# Side-chain replacements in a nanobody against an Hpt domain protein

The target is an Hpt domain-containing protein from *Rhabdonatronobacter sediminivivens*, and the binder is a 113-residue nanobody.

Target sequence: METSGNHSDEPGFCRESLEEFVSVMGEARASEWLDALAERLSSAFEDRNGDPSEIRNMAHSTVSRAGTLGFMELANRCAKLEQAITRRRNYVEELEDVRDEARRVMNVLSRLRVDLKREMRPDDD

Starting nanobody: DVQLQASGGGSVQAGGSLRLSCVASQNIDTALQAGWYRQVPGSQRERVALIVDDYADYAGSVEGRFTISRDNAKNSIYLQMNNLKPEDSAVYYCRAVGNGHYWGQGTQVTVSS

Co-folded model of the target and the binder:
Amino acid sequence: METSGNHSDEPGFCRESLEEFVSVMGEARASEWLDALAERLSSAFEDRNGDPSEIRNMAHSTVSRAGTLGFMELANRCAKLEQAITRRRNYVEELEDVRDEARRVMNVLSRLRVDLKREMRPDDD
Amino acid sequence: DVQLQASGGGSVQAGGSLRLSCVASQNIDTALQAGWYRQVPGSQRERVALIVDDYADYAGSVEGRFTISRDNAKNSIYLQMNNLKPEDSAVYYCRAVGNGHYWGQGTQVTVSS
């Protein structure tokens, strides 16, 4: 058993945080937030505009949403990217780190969205 | 790094009220999720109240009596506790979620019958 003791299949992901989020928001709204994160990451990953302030703003807004949904490594990498841009430093490495983690998160998101959709079957009470 | 400082605990008689405060050392306006938890000796820490964006959720044992709120301008999270009962006695911890999980040091609440 690893010393972190968290989730065996997804490093940098805290399932307990996602479960807390779902308990507050309900499955339907949680699905909407997961969809929105996936859309954000797909657009940010493919559409590298050259404007550092837009990249910084995108990184900033992704920190809290990713962290809230349990994607702590993505949130950390976005925070580092935001910091590098704010300090007017070269941020190529931080951007690639975010892109790498975003790809891993997209795989997790596809599984979670399927799971939540199955829980919302029409014959529920 | 964000550090959280919890305060407002103390001793009150059953039926009384307390307001807990949790002040962040830095701006927390990017934290969408914050909460209050409590721990009684010999038990696991339990969630008391959670706020996500503009939604709040409460443990059944405190619903209708406790209110969580947030004031980003003051970098603060609050728990208003009304109609306190002896079973509410615990150490109360605040938590905020951002690029990490940030916890306050705890504040003791003691409710006497």

Residues are numbered sequentially along each chain, without an antibody numbering scheme. All structures and effects on binding are computed and have not been tested by experiment.

The site is largely helical. Nanobody Q33 (CDR1) and Y37 (framework) hydrogen-bond to target E20, and R95 (CDR3) forms a salt bridge with it. CDR2 covers a hydrophobic patch of target F21, V24, M25 and W33. CDR1 also reaches target H60 and S64, while CDR3 meets target S17, M72, A75 and A79.

Each variant is made from, and compared with, the template: the best design so far. Replacements always refer to the nanobody.

## L32Q, V97A and G100N

The variant carrying L32Q, V97A and G100N seems, by prediction, to have lower affinity than the template. In the template, L32 rests against target W33 and S64, while V97 and G100 in CDR3 only graze target G67 and M72, respectively. The variant has no reliable pose, so its contacts are unknown. A polar glutamine may be a poor partner for the tryptophan ring.

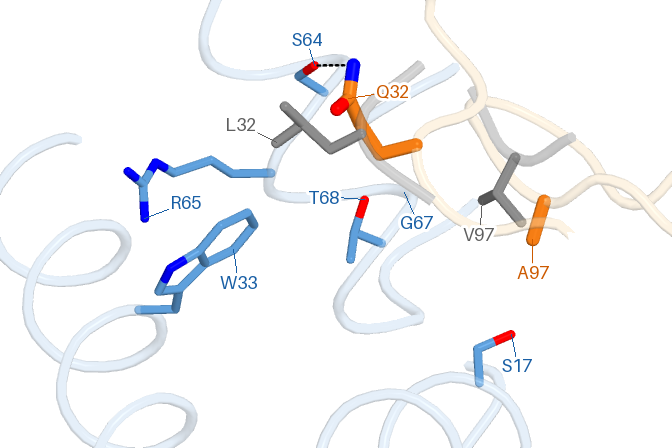
L32Q and V97A near target W33, S64 and G67, with old side chains gray, new ones orange and target residues blue. Each close-up shows one of several predicted models, with close polar atoms joined by dashes; a bond that most other predictions lack is treated as absent in the text.

## L50F, V52W and D57R

The call for L50F, V52W and D57R is that predicted binding is sharply down. All three CDR2 positions originally touch target V24, with L50 also meeting E20 and V52 meeting F21 and M25. The variant cannot be placed with confidence. Every replacement adds bulk, so crowding over this patch is a plausible cause.

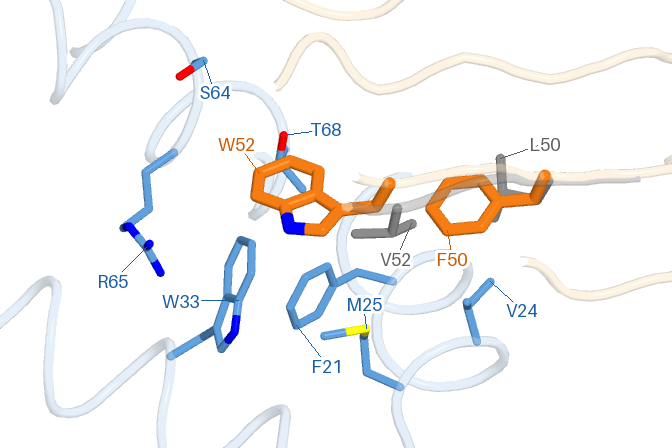
V52W and L50F near target F21, V24 and M25, with the variant laid onto the template's pose.

## L50Q, D57T and R95G

With L50Q, D57T and R95G, the modeled complex seems more loosely bound. Its arrangement is uncertain, but glycine cannot supply the salt bridge that R95 makes with target E20. Glutamine also puts a polar group where L50 covers target V24. Either loss could matter.

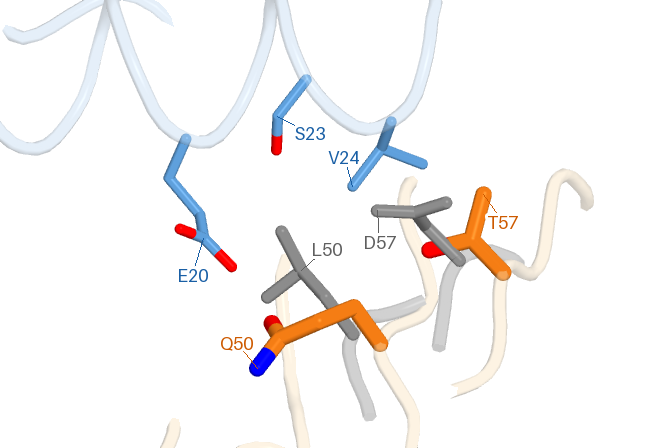
L50Q and D57T beside target E20, S23 and V24.

## L50P, V52L and G98F

The L50P, V52L and G98F variant is predicted to bind much more weakly than the template. No dependable pose emerges. Proline removes a backbone NH and may distort the strand bearing position 50, while leucine lengthens the side chain facing target F21, V24 and M25. G98 only skims target G67, M72 and A75, and the effect of a ring there cannot be separated from the rest.

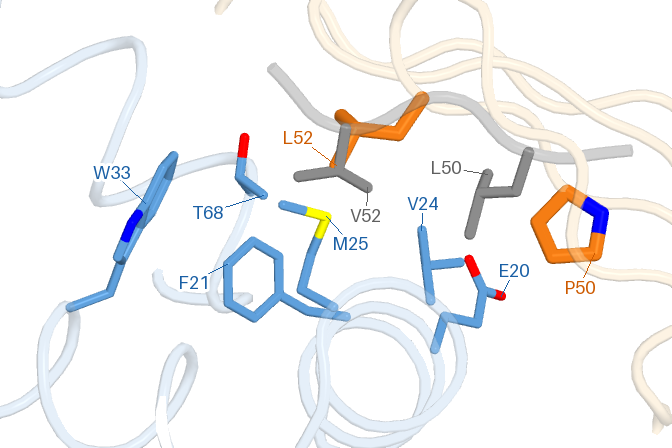
V52L and L50P near target E20, F21, V24 and M25.

## L32Y, V52F and G100L

Given L32Y, V52F and G100L, predicted binding drops steeply. Aromatic rings replace the aliphatic side chains facing target W33 and the F21, V24 and M25 patch, and leucine adds bulk near target M72. The pose is unresolved, but the result suggests that a hydrophobic surface does not necessarily have room for larger hydrophobic partners.

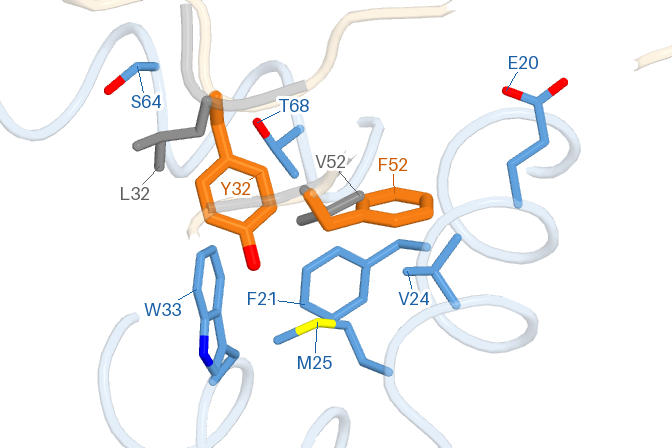
V52F and L32Y near target F21, M25 and W33, with the variant superimposed on the template's pose.

## T30D, L32I and A56I

T30D, L32I and A56I appear to leave predicted affinity about the same. Where T30 leans on target H60, D30 hydrogen-bonds to it and adds a backbone hydrogen bond to target S64. I32 keeps the leucine's contacts with target W33 and S64 and also reaches R65. Position 56 gives up its faint touch on target V24. The added contacts bring no net gain, and the template is kept.

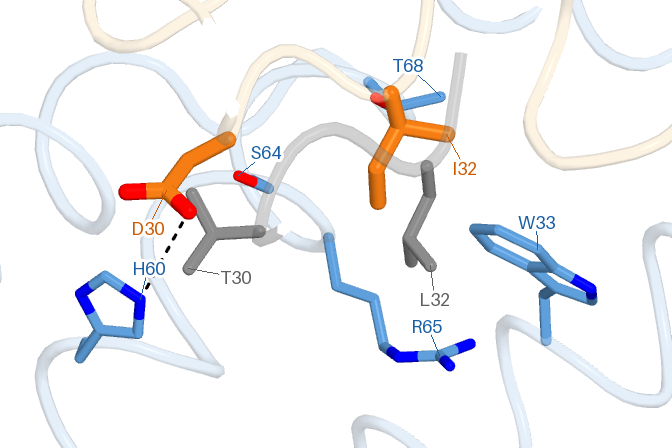
L32I and T30D beside target W33, H60, S64 and R65.

## V52H, D57N and V97L

For V52H, D57N and V97L, the forecast is that binding is far down. The model settles on no trustworthy pose. Histidine brings a polar ring to the hydrophobic patch that V52 occupies, asparagine removes a charge beside target V24, and leucine enlarges the residue near target G67. The recurring large losses when V52 is replaced suggest a close fit there, though other replacements always accompany them.

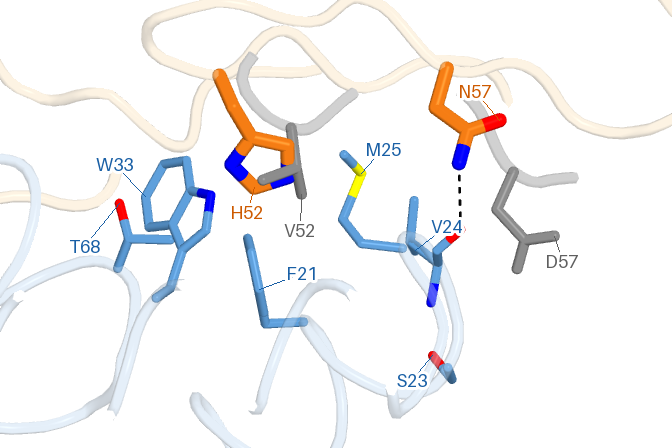
V52H and D57N near target F21, S23, V24 and M25.

## Y55F, A56P and G98A

With Y55F, A56P and G98A, the complex seems just as tightly bound in the model. F55 stays against target M25 but loses the tyrosine's packing and hydrogen bond with target R29. P56 makes no lasting contact, A98 brushes the same residues as glycine, and nanobody T30 gains contact with target S64. The hydrogen bond to R29 looks dispensable in this combination. The template is unchanged.

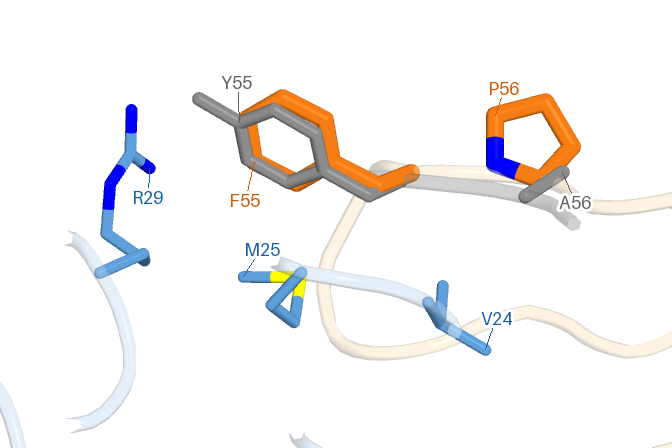
Y55F and A56P near target V24, M25 and R29.

## Q33P, G98L and H101F

Binding of the Q33P, G98L and H101F variant is estimated to be weaker than the template's. Proline cannot reproduce the hydrogen bond from Q33 to target E20, nor phenylalanine the one from H101 to target S17. Proline may also reshape CDR1. Without a credible pose, neither these effects nor that of L98 can be checked.

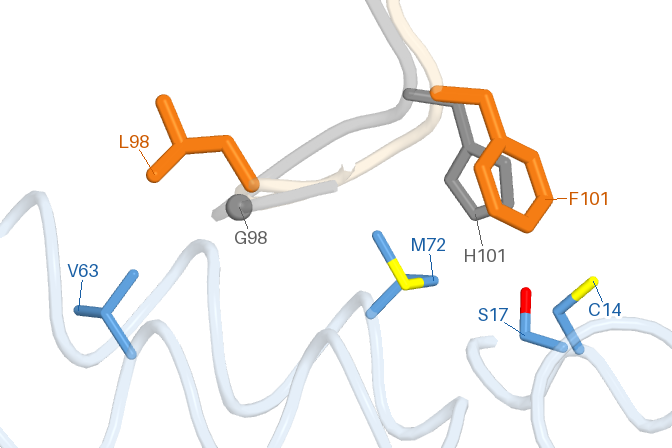
H101F and G98L near target S17, V63 and M72, with the variant overlaid on the template's pose.

## L50F, Y55F and N99F

Computed binding falls with L50F, Y55F and N99F, and the placement of the nanobody is uncertain. Y55F already appeared in a neutral variant, so suspicion falls more on the other rings. One replaces L50 against target E20 and V24, and the other replaces N99 against target A75 and A79.

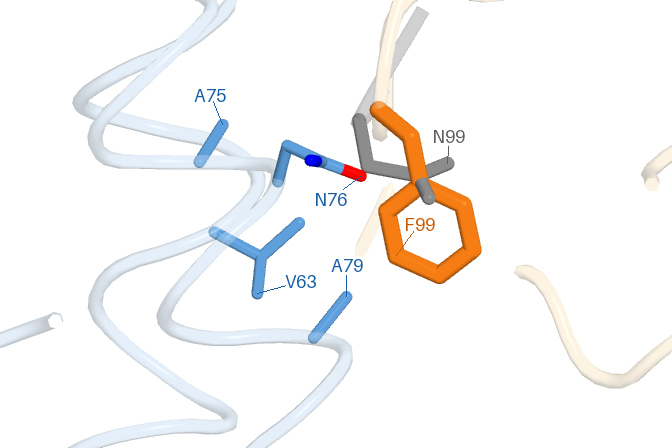
N99F near target V63, A75, N76 and A79.

## D29S, Q33L and H101I

The D29S, Q33L and H101I variant has much higher predicted affinity than the template. L33 trades the glutamine's hydrogen bond for packing against target E20 and F21. I101 drops the hydrogen bond to target S17 but stays against M72, and position 29 has no stable contact before or after. Elsewhere, nanobody L32, D57 and R95 gain packing with target T68, S23 and E20, respectively.

Leucine plausibly suits the F21 ring and the aliphatic stem of E20, whose charge R95 still balances. No replacement is tested alone, so the credit is shared. This variant becomes the template.

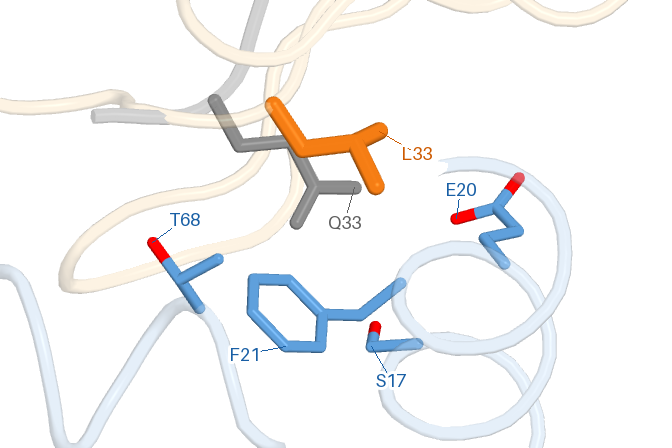
Q33L beside target S17, E20, F21 and T68.

## L50I, R95D and G98V

The verdict on L50I, R95D and G98V is that modeled binding is down by a wide margin. No convincing pose is found. Aspartate puts a negative charge where R95 pairs with target E20, making repulsion a likely contributor. Isoleucine changes the branching against target V24, and valine restricts the CDR3 backbone near target G67.

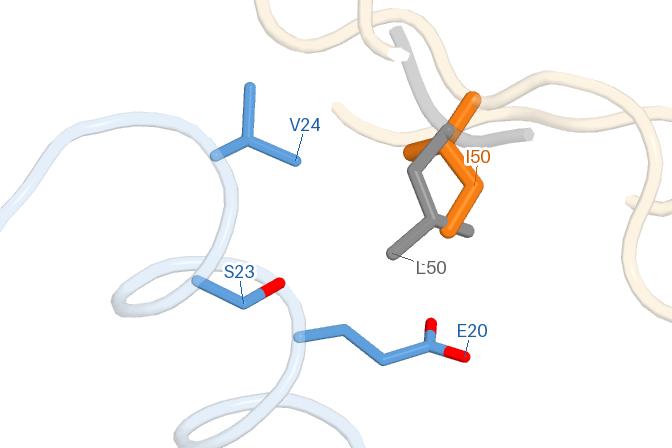
L50I near target E20, S23 and V24.

## L33R, Y55F and D57I

With L33R, Y55F and D57I, the predicted complex seems far more loosely bound. R33 forms a salt bridge with target E20 and hydrogen bonds to S17 and the T68 backbone, but abandons F21. F55 and I57 keep their predecessors' packing partners. Nanobody R47 exchanges a hydrogen bond to target S23 for a salt bridge with E20, while R95 loses its packing on E20 and I101 leaves target M72.

The new polar bonds may not repay the lost packing and the cost of stripping water from charged groups.

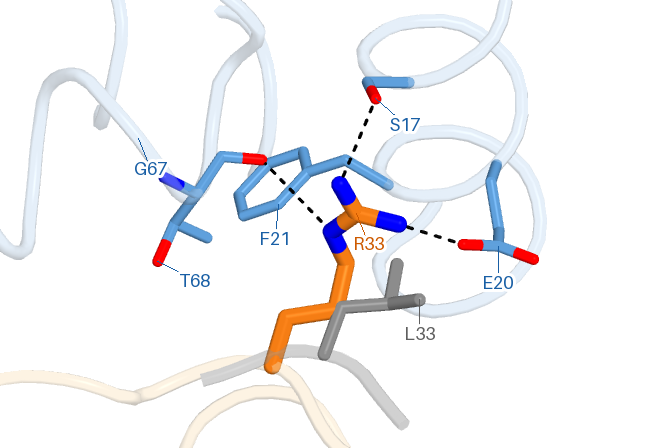
L33R among target S17, E20, F21 and T68.

## L33I, L50F and D57G

The L33I, L50F and D57G variant is expected to bind far more weakly than the template, and its pose is indeterminate. Isoleucine alters the shape facing target E20 and F21, and glycine removes the side chain lying along target S23 and V24. Because L50F also appears in earlier losing variants, this result says little about isoleucine alone.

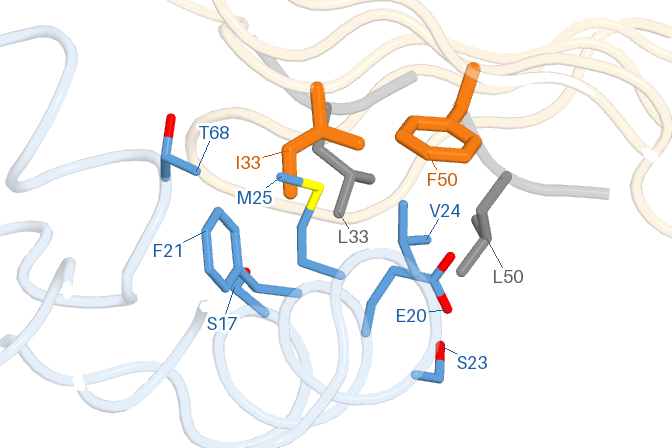
L33I and L50F near target E20, F21 and V24.

## R95N, G98N and G100I

Given R95N, G98N and G100I, estimated binding drops heavily. N95 makes no persistent contact, so this position's salt bridge to target E20 disappears. N98 only grazes the surface around target G67, and I100 meets target T3. Nanobody R47 picks up a salt bridge with E20, and T30 a backbone hydrogen bond to target S64. However, L33 leaves target E20 and F21, and L32 leaves T68, suggesting that R95 may help seat CDR1.

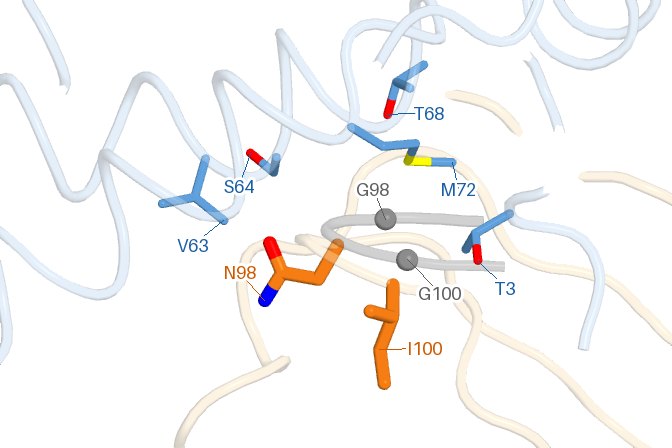
G98N and G100I near target T3, V63, S64 and M72.

## T30K, G98Y and N99T

T30K, G98Y and N99T seemingly give higher predicted affinity than the template. Y98 rests on target V63 and T99 on A75 and N76, where both positions had only glancing contacts. K30 has no steady partner. Nanobody A31 now nestles against target W33 and S64 and makes a backbone hydrogen bond to T68. Meanwhile, L32 releases target W33 and T68, and R47 loses its hydrogen bond to target S23.

Firmer CDR3 packing and the rearranged CDR1 contacts may both contribute. This variant becomes the template.

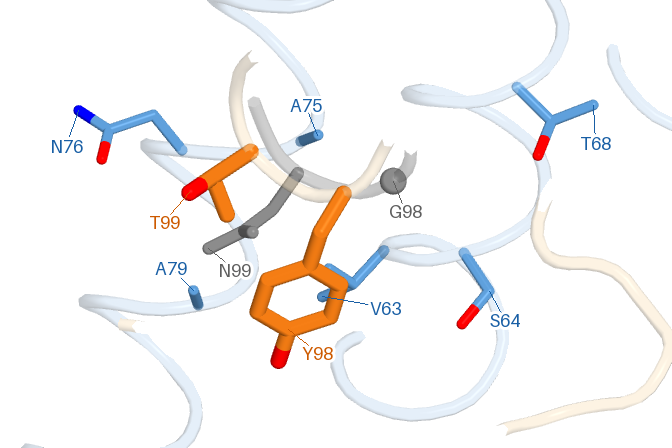
N99T and G98Y beside target V63, A75 and N76.

## A31G, L32V and Y98L

The prediction for A31G, L32V and Y98L is that binding is essentially flat. G31 loses packing with target W33 and S64 but keeps the backbone hydrogen bond to T68. V32 only skims target S64 and T68, and L98 lies against S64 instead of V63. The contacts do not explain why reduced CDR1 packing costs so little, but a ring at 98 appears unnecessary here. The template is retained.

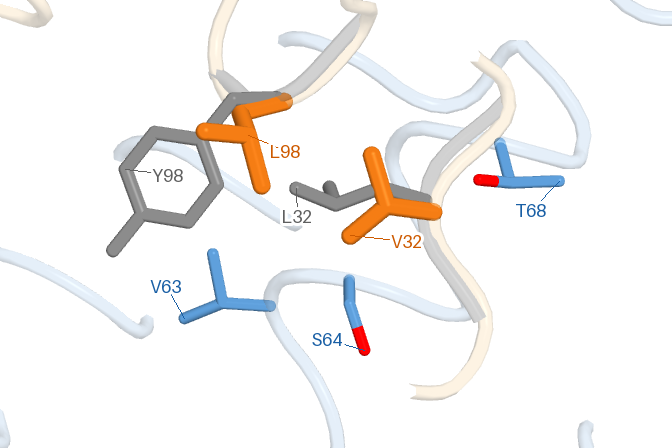
Y98L and L32V near target V63, S64 and T68.

## L33V, Y55E and I101L

With L33V, Y55E and I101L, the computed complex seems less tightly bound. V33 touches target T68 but no longer reaches E20 or F21. E55 stays on target M25 and forms a salt bridge with R29, and L101 settles against target C14. Nanobody K30 gains contact with target H60 and a salt bridge with E82, and L32 regains target W33. A31 loses its packing and its hydrogen bond to T68.

Again, new salt bridges accompany a predicted loss when position 33 withdraws from F21, though the cause is not isolated.

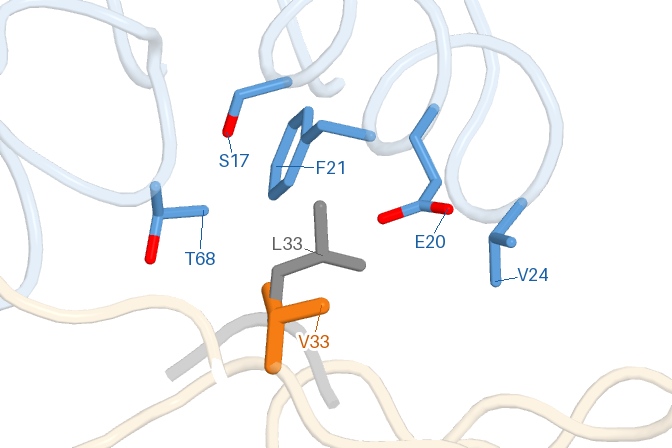
L33V near target E20, F21 and T68.

## What the target wants from a binder

The best design carries D29S, T30K, Q33L, G98Y, N99T and H101I. It is predicted to bind far better than the start, with moderate confidence in the modeled interface.

Final nanobody: DVQLQASGGGSVQAGGSLRLSCVASQNISKALLAGWYRQVPGSQRERVALIVDDYADYAGSVEGRFTISRDNAKNSIYLQMNNLKPEDSAVYYCRAVYTGIYWGQGTQVTVSS

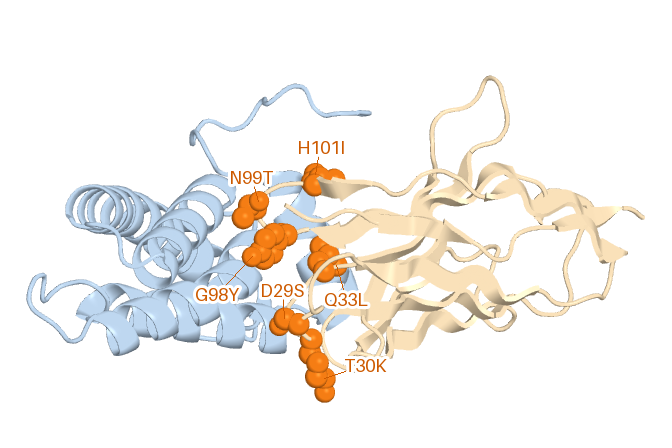
The whole final complex, with the target pale blue, the nanobody pale orange and side chains that differ from the start as orange spheres.

Since the replacements come in groups, preferences at single positions are inferences. Around target E20 and F21, the predictions favor leucine at nanobody position 33, with R95 supplying the salt bridge and Y37 a hydrogen bond. Over target F21, V24, M25 and W33, they favor the compact hydrophobic pair L50 and V52, flanked by D57 at target S23 and V24. Every variant altering 50, 52, 57 or 95 fares worse.

At the edges, the predictions allow more variety. A31 reaches target T68 through its backbone, position 32 accepts aliphatic side chains, and 55 can be tyrosine or phenylalanine against target M25. In CDR3, the favored combination places V97 at target G67 and M72, Y98 at V63, and the small T99 at A75 and N76, with isoleucine at 101.

The predictions argue against rings at 50 or 52, removing or reversing the charge at 95, and giving up packing on target F21 for extra salt bridges.